Scientist: The target is a cytosolic protein, or possibly one domain of it, with this sequence: MTADWLEGAIDVHVHTAPAMVDRAQDDPALARDALEAGLDAVVVKSHVVPTVGRVDAVNSALGEQILHGGITLNGSVGGLNPEAVETALELGAKIVWLPTTWARNHAARARAAGEAVFVGQRVPTEAEDLEVTNGSGVTTAVQRIIDLVAEYDAVLATGHISPTEIEAVVDACTEREATCLINHPFFRITDLSIEQQLSLAERGAVMEYCAYAVESTPGHTVDRVAEALERLGSSHCVLATDYGQVGNPAVPGLAEFATAVSDAGASETAVRRSLTDTPTHLIGL

The starting design is an 86-residue minibinder: GFEELLKLLEKGDDYEAFKKLFSKKPKKAADDLIKAILEGKFTFIMKYNLMNFLGEILEEFEGDPDNEETYKYALKLQNFIRNPAP

Structure prediction before any mutation:
């Protein structure tokens, strides 16, 4: 007998069409699924374009405030671009994601493999890829971005930056009173030990555990997610999907992931809070 | 058959049975599993269990000339899950 996980839940990390690759569903289909299941909100992510404006059109058409948007700071928006960030925040962005496919950490791995990334964009060159630190801390552009995020009470998410960069960003966010979200910290590109995650949580960071990262990482990372919920405490943890790949619809995926984490030993209370209370507080709803 | 593979993935507790069925026709099994994933027939737990079983196959058959096809198509399927095609 599966517990009903979805009433009041929030998924802060879902990809939809339009995109440069095929997606499981578009924004209206996601919104309808979320409403039918009783979710409070979904934050729509795109690697390539801001999602703030398009979510507003869907919400208006449905008469419901269900989808929220953000901006991912890859090359298609000008990279680490405070002007794009400020505009997205003025339009209601909940989450500003630091670079993903254009982060040096990610792009260097993609270049070494000789393979395009899953988002349909070309792989940036070493001259084009993005670093958020300069050897003495976060760059001036990133400092400005963090200040904007704090000003608007939004969330800065770490994307695919390296573990060393994550440390610097969390310190800068704490210093500047911005909320920092660590995307999929057990994922290959952003792999952090549980001890590193505990240290980051003690400095105020929130960990985001994603169904896609778990299912696509060899080994038994569901057990690690369950351990993390118990050790960090649910007030520092969010469960999300990072779904939207063909075959990966987000709403049923969130419930299935929650069940798997509970079955792996996390308490029902911790799982429920990581789906409801924590993400609600995170995005200010 | 293929339906047996799906049932093994739902349970996730019998690597030897999965390995035996997958190895009979590894190209066909991999192709059918990819198609089923793309058609939305996989739950989270089925994908999770598949990734674990593929990891065991890759570890067991690395460098084994008698099981090159099984290794090849297990790797293809693992790479699909880790880096889905655009």
């Amino acid at each position: 007998m599966t517990a009903d996980w979805l009433e009041g839940a929030i998924d802060v990390h879902v990809h939809t069409a339009p995109a440069m690759v095929d997606r499981a569903q578009d924004d209206p289909a996601l919104a309808r699924d979320a409403l039918e299941a009783g979710l409070d909100a979904v934050v729509v992510k795109s690697h390539v374009v801001p999602t703030v404006g398009r979510v507003d059109a869907v919400n208006s058409a449905l008469g419901e405030q269900i989808l929220h948007g953000g901006i991912t700071l890859n090359g298609s928006v000008g990279g680490l671009n405070p002007e794009a960030v400020e505009t997205a925040l003025e339009l209601g962005a909940k989450i500003v994601w630091l670079p993903t496919t254009w982060a040096r950490n990610h792009a260097a791995r993609a270049r070494a493999a000789g393979e395009a990334v899953f988002v349909g964009q070309r792989v940036p060159t070493e001259a084009e890829d993005l670093e958020v630190t300069n050897g003495s801390g976060v760059t001036t552009a990133v400092q400005r971005i963090i200040d904007l995020v704090a000003e608007y009470d939004a969330v800065l998410a770490t994307g695919h930056i390296s573990p060393t960069e994550i440390e610097a960003v969390v310190d800068a966010c704490t210093e500047r009173e911005a909320t920092c979200l660590i995307n999929h910290p057990f994922f290959r590109i952003t792999d952090l030990s549980i001890e590193q995650q505990l240290s980051l949580a003690e400095r105020g960071a929130v960990m985001e555990y994603c169904a896609y990262a778990v299912e696509s990482t060899p080994g038994h990372t569901v057990d690690r997610v369950a351990e993390a919920l118990e050790r960090l405490g649910s007030s520092h943890c969010v469960l999300a999907t990072d779904y939207g790949q063909v075959g990966n619809p987000a709403v049923p995926g969130l419930a299935e992931f929650a069940t798997a984490v509970s079955d792996a030993g996390a308490s029902e209370t911790a799982v429920r809070r990581s789906l409801t209370d924590t993400p609600t507080h995170l995005i200010g709803l | 058959g293929f339906e047996e593979l799906l049932k093994l993935l739902e349970k996730g507790d019998d690597y030897e049975a999965f390995k035996k069925l997958f190895s009979k026709k590894p190209k066909k099994a991999a192709d059918d599993l990819i198609k089923a994933i793309l058609e939305g027939k996989f739950t989270f737990i089925m994908k999770y269990n598949l990734m674990n079983f593929l990891g065991e196959i890759l570890e067991e058959f690395e460098g084994d000339p008698d099981n090159e096809e099984t290794y090849k198509y297990a790797l293809k399927l693992q790479n699909f899950i880790r880096n889905p095609a655009p």

What is the site like?

Colleague: It spans helices bearing target Y212, E215, E256 and F257, and loops bearing R188, H220 and V246. All structures and binding effects here are computed, not observed.

Scientist: What's the binding verdict on the binder changes F42Y, N52L and N83Q?

Colleague: Unfavorable: much weaker predicted binding. In binder helix 4, N52 hydrogen-bonds to target H220. Leucine keeps the contact but cannot form that side-chain bond, a plausible cost. The two loop positions hardly engage the target before or after.

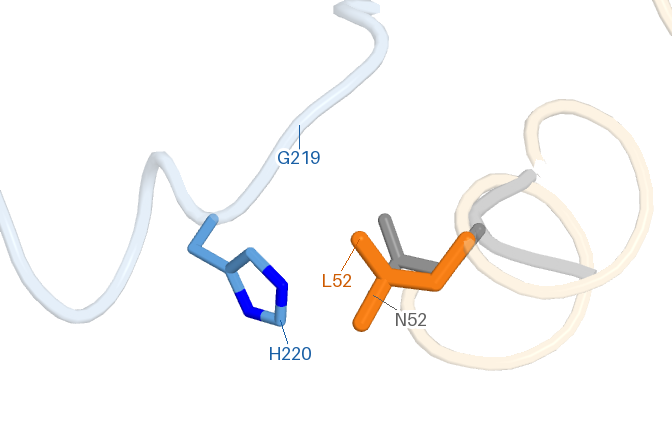
N52L beside target G219 and H220, with the old side chain gray, the new one orange and the target blue. These views use one predicted model apiece and draw its polar contacts as dashes; the discussion ignores those that don't recur across predictions.

Scientist: Is a variant with F44I, K47R and R82I stronger, weaker or unchanged?

Colleague: Far weaker, by prediction, with no reliable placement. Originally, F44 nestles among target A211, V214, F257 and A260, K47 forms a salt bridge with target E215, and R82 lies against target R188. Any of these changes could be responsible.

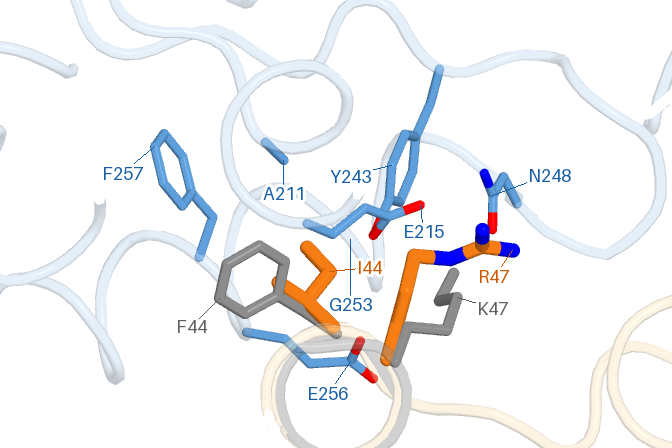
F44I and K47R near target E215 and F257, overlaid on the earlier pose.

Scientist: Do F44L, N52S and P84M improve on the running best?

Colleague: No, predicted binding declines sharply. The smaller L44 loses target V214, E215, V222 and A260, and S52 loses H220. The binder's tail gains backbone hydrogen bonds to target Y212 and R23, apparently too little to compensate.

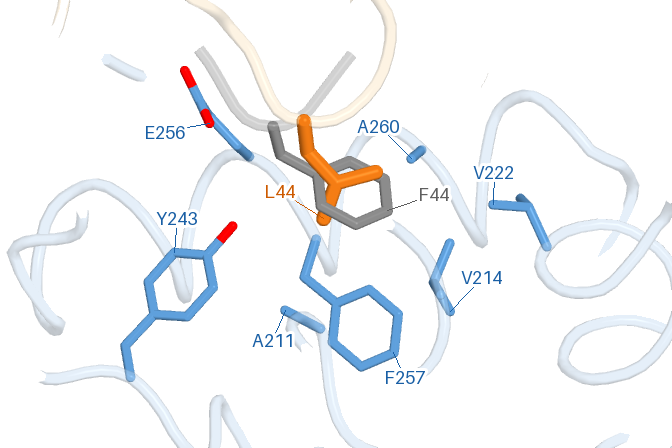
F44L among target A211, V214 and F257.

Scientist: What's the verdict on F44R, K47R and M51K?

Colleague: Much weaker binding is expected, and the placement is uncertain. Charged side chains replace F44 and M51, which rested against target S216 and P218. Burying arginine in phenylalanine's largely nonpolar pocket is probably costly.

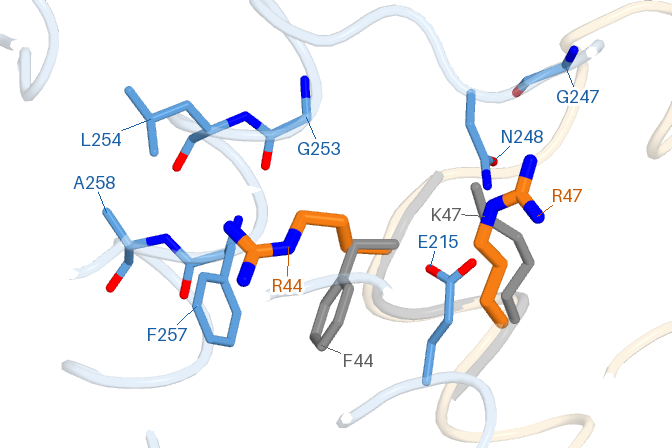
F44R and K47R near target E215 and F257, overlaid on the earlier pose.

Scientist: Where do L38I, F44Y and Y48F fall: stronger, weaker or unchanged?

Colleague: Far weaker in the prediction, with no trustworthy pose. L38 originally touches target V246, and Y48 lies along target V214, H220 and V222. The changes look mild, but the pocket around F44 may lack room for a hydroxyl.

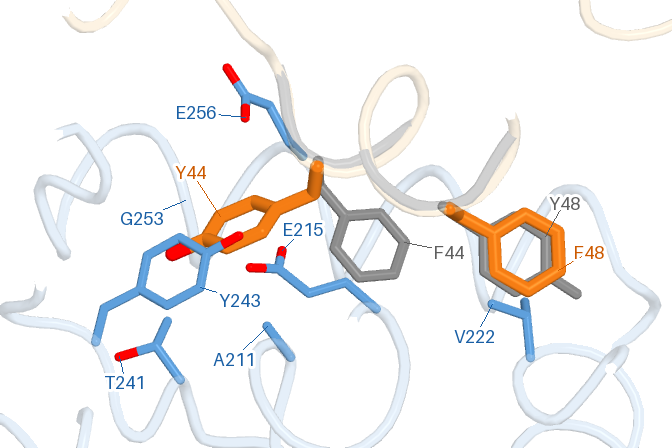
F44Y and Y48F near target A211 and V222, overlaid on the earlier pose.

Scientist: Do L33F, Y48D and Q78M beat the running best?

Colleague: No, computed binding drops steeply. D48 keeps none of tyrosine's contacts, and L38 loses target V246. A short, charged side chain probably suits the target's valines poorly. Positions 33 and 78 contribute little contact either way.

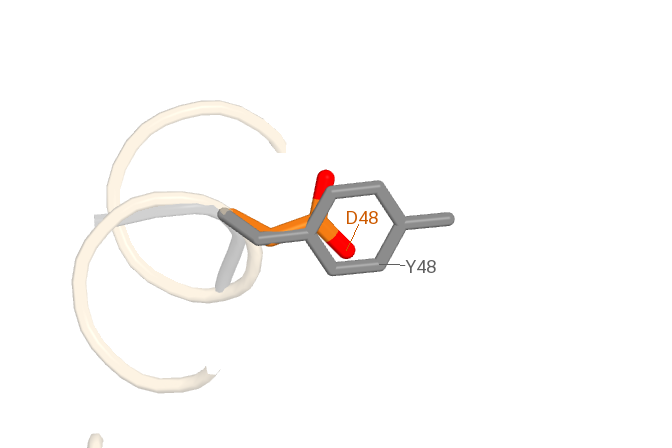
Y48D, with the old binder overlaid on the new pose and no target residue close enough to draw.

Scientist: How do you judge Y48N, N52Q and R82Y?

Colleague: Unfavorably: predicted binding is much weaker. N48 only grazes tyrosine's former neighbors, and the longer Q52 loses the hydrogen bond to target H220. Y82 escapes the like-charge pairing with target R188 and reaches F187, but lacks the backbone bond to Y212.

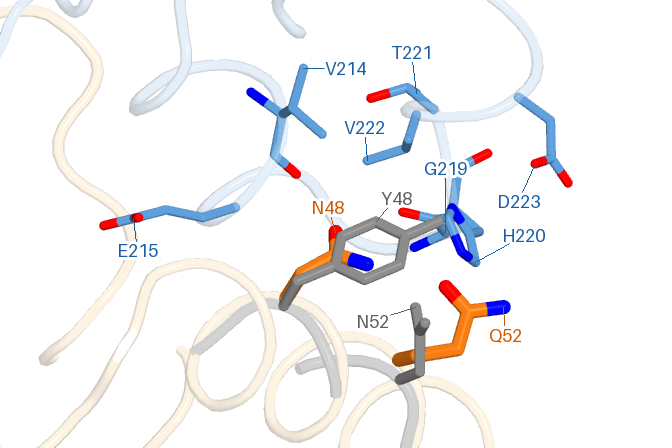
Y48N and N52Q near target V214, H220 and V222.

Scientist: Stronger, weaker or unchanged with P26A, P65E and N79L?

Colleague: Essentially unchanged, by prediction. None of these positions holds a lasting target contact before or after, which probably explains the tolerance. The starting design remains the running best.

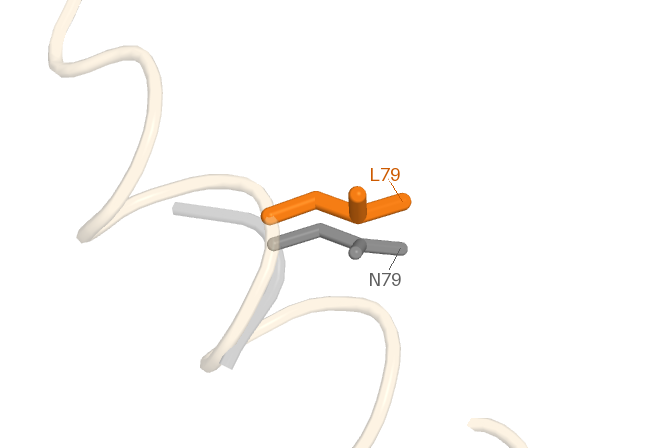
N79L, with no target residue close enough to draw.

Scientist: Does binding improve with K47M, M51I and R82K?

Colleague: No, it is predicted to fall a long way. The binder sits differently, and all three positions lose their contacts. Methionine cannot replace K47's salt bridge to target E215 or its hydrogen bonds to Y243 and N248, which may explain the shift.

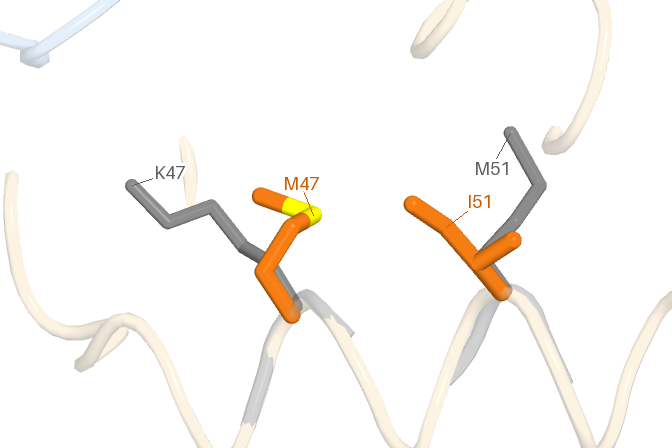
K47M and M51I, with the old binder overlaid on the new pose and no target residue close enough to draw.

Scientist: What's the verdict on T43I, Y48F and I81L?

Colleague: Unfavorable: modelled binding is far weaker. I43 still touches target E256, but F48 trades H220 for T221. In helix 5, L81 loses the backbone hydrogen bond to target Y212, while K47 loses its bond to Y243. These losses may add up.

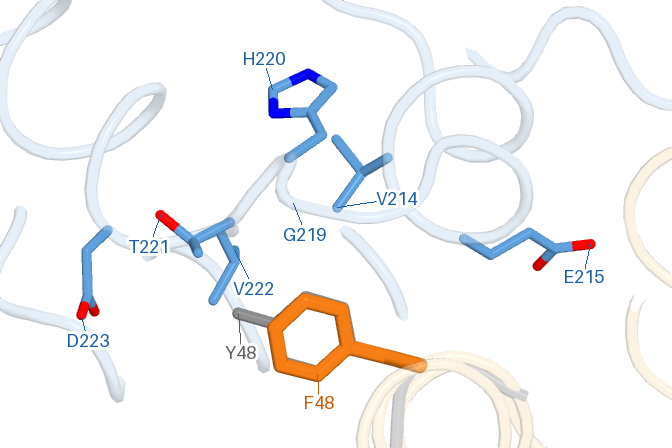
Y48F near target V214, T221 and V222.

Scientist: Sort Y48H, M51S and I81M: stronger, weaker or unchanged?

Colleague: Stronger, by prediction, so this variant becomes the running best. H48 retains tyrosine's neighbors and adds hydrogen bonds to the backbone of target V214, T221 and V222. S51 gives up target P218 but bonds to the backbone of E215. M81 keeps the Y212 bond and loses S216. Polar groups meeting exposed target backbone probably help, though no change is tested alone.

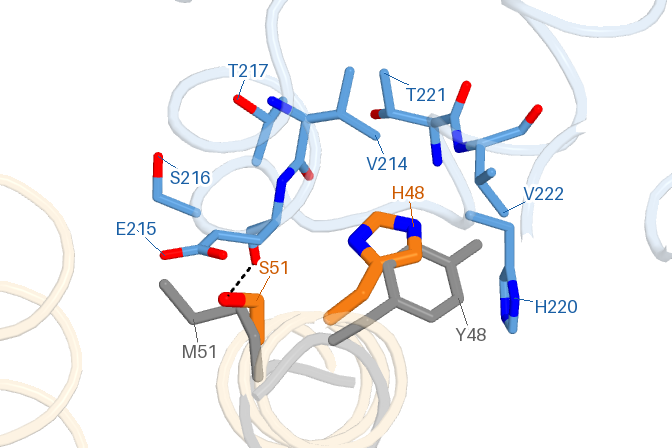
Y48H and M51S near target V214, E215, T221 and V222.

Scientist: Against that running best, do L33F, P84R and A85S improve binding?

Colleague: Yes, predicted binding improves, and all three are carried forward. P84 only touched target Q245, whereas R84 also hydrogen-bonds to Y212 and the backbone of V246. Position 85, previously unengaged, now bonds to target R23 and the backbone of F118. Binder R82 and N83 gain bonds to target R188, and P86 to target H47, although F44 loses V222. Removing proline frees a backbone NH and may let the tail settle. F33 makes no lasting contact.

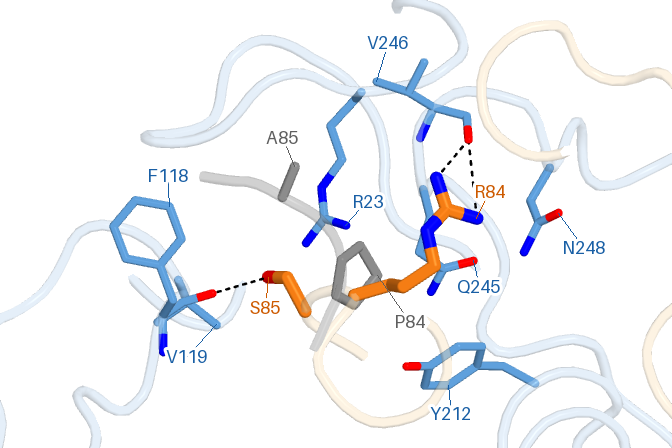
P84R and A85S near target R23, F118, Y212 and V246.

Scientist: What's the verdict on F44D, N52F and R82K?

Colleague: Much weaker predicted binding, without a dependable pose. Aspartate would bring negative charge near target E215 and E256, and F52 cannot reproduce asparagine's hydrogen bonds to target G219 and H220. Both could hurt, and the part played by R82K is unclear.

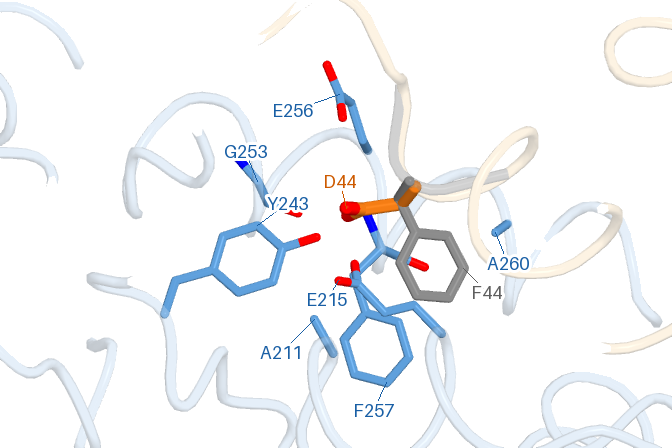
F44D near target E215, E256 and F257, overlaid on the earlier pose.

Scientist: Are F44N, N52I and Q78Y stronger, weaker or unchanged?

Colleague: Far weaker, as computed. N44 hydrogen-bonds to target A211 and E215 but loses F257 and A260, so polar bonds seem a poor substitute for the ring. I52 loses its bonds and touches only target P218, which Y78, like Q78, merely brushes. H48 and S51 also lose contacts.

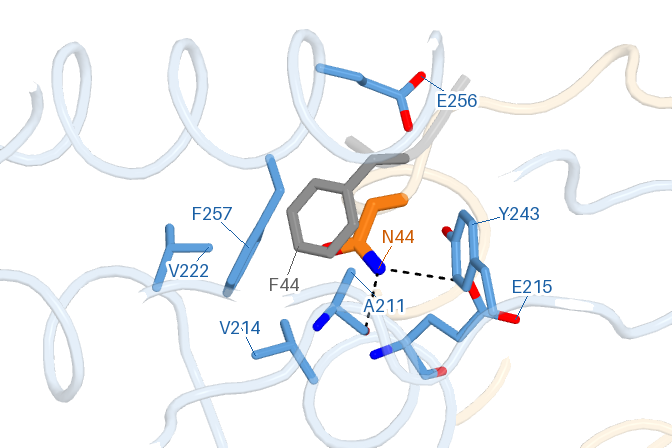
F44N among target A211, E215 and F257.

Scientist: Which design is best overall?

Colleague: The one carrying L33F, Y48H, M51S, I81M, P84R and A85S. It is predicted to bind far better than the start, with a confidently modelled interface: GFEELLKLLEKGDDYEAFKKLFSKKPKKAADDFIKAILEGKFTFIMKHNLSNFLGEILEEFEGDPDNEETYKYALKLQNFMRNRSP

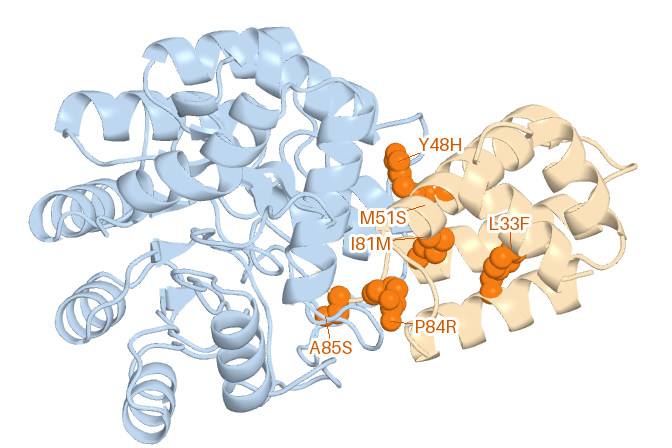
The final complex, with the target pale blue, the binder pale orange and changed side chains as orange spheres.

Scientist: What does this target want from a binder?

Colleague: The predictions favor a helix with phenylalanine at 44 filling the pocket by target F257, lysine at 47 pairing with E215, and asparagine at 52 bonding to H220. Histidine at 48 and serine at 51 suit the nearby target backbone. They also favor backbone bonds from binder 81 and 82 to target Y212, and a tail with R84 and S85 reaching V246 and F118.

They disfavor replacing F44, K47 or N52, even with similar residues, and putting aspartate, asparagine or phenylalanine at 48. Since the changes come in groups, each single-position preference remains an inference.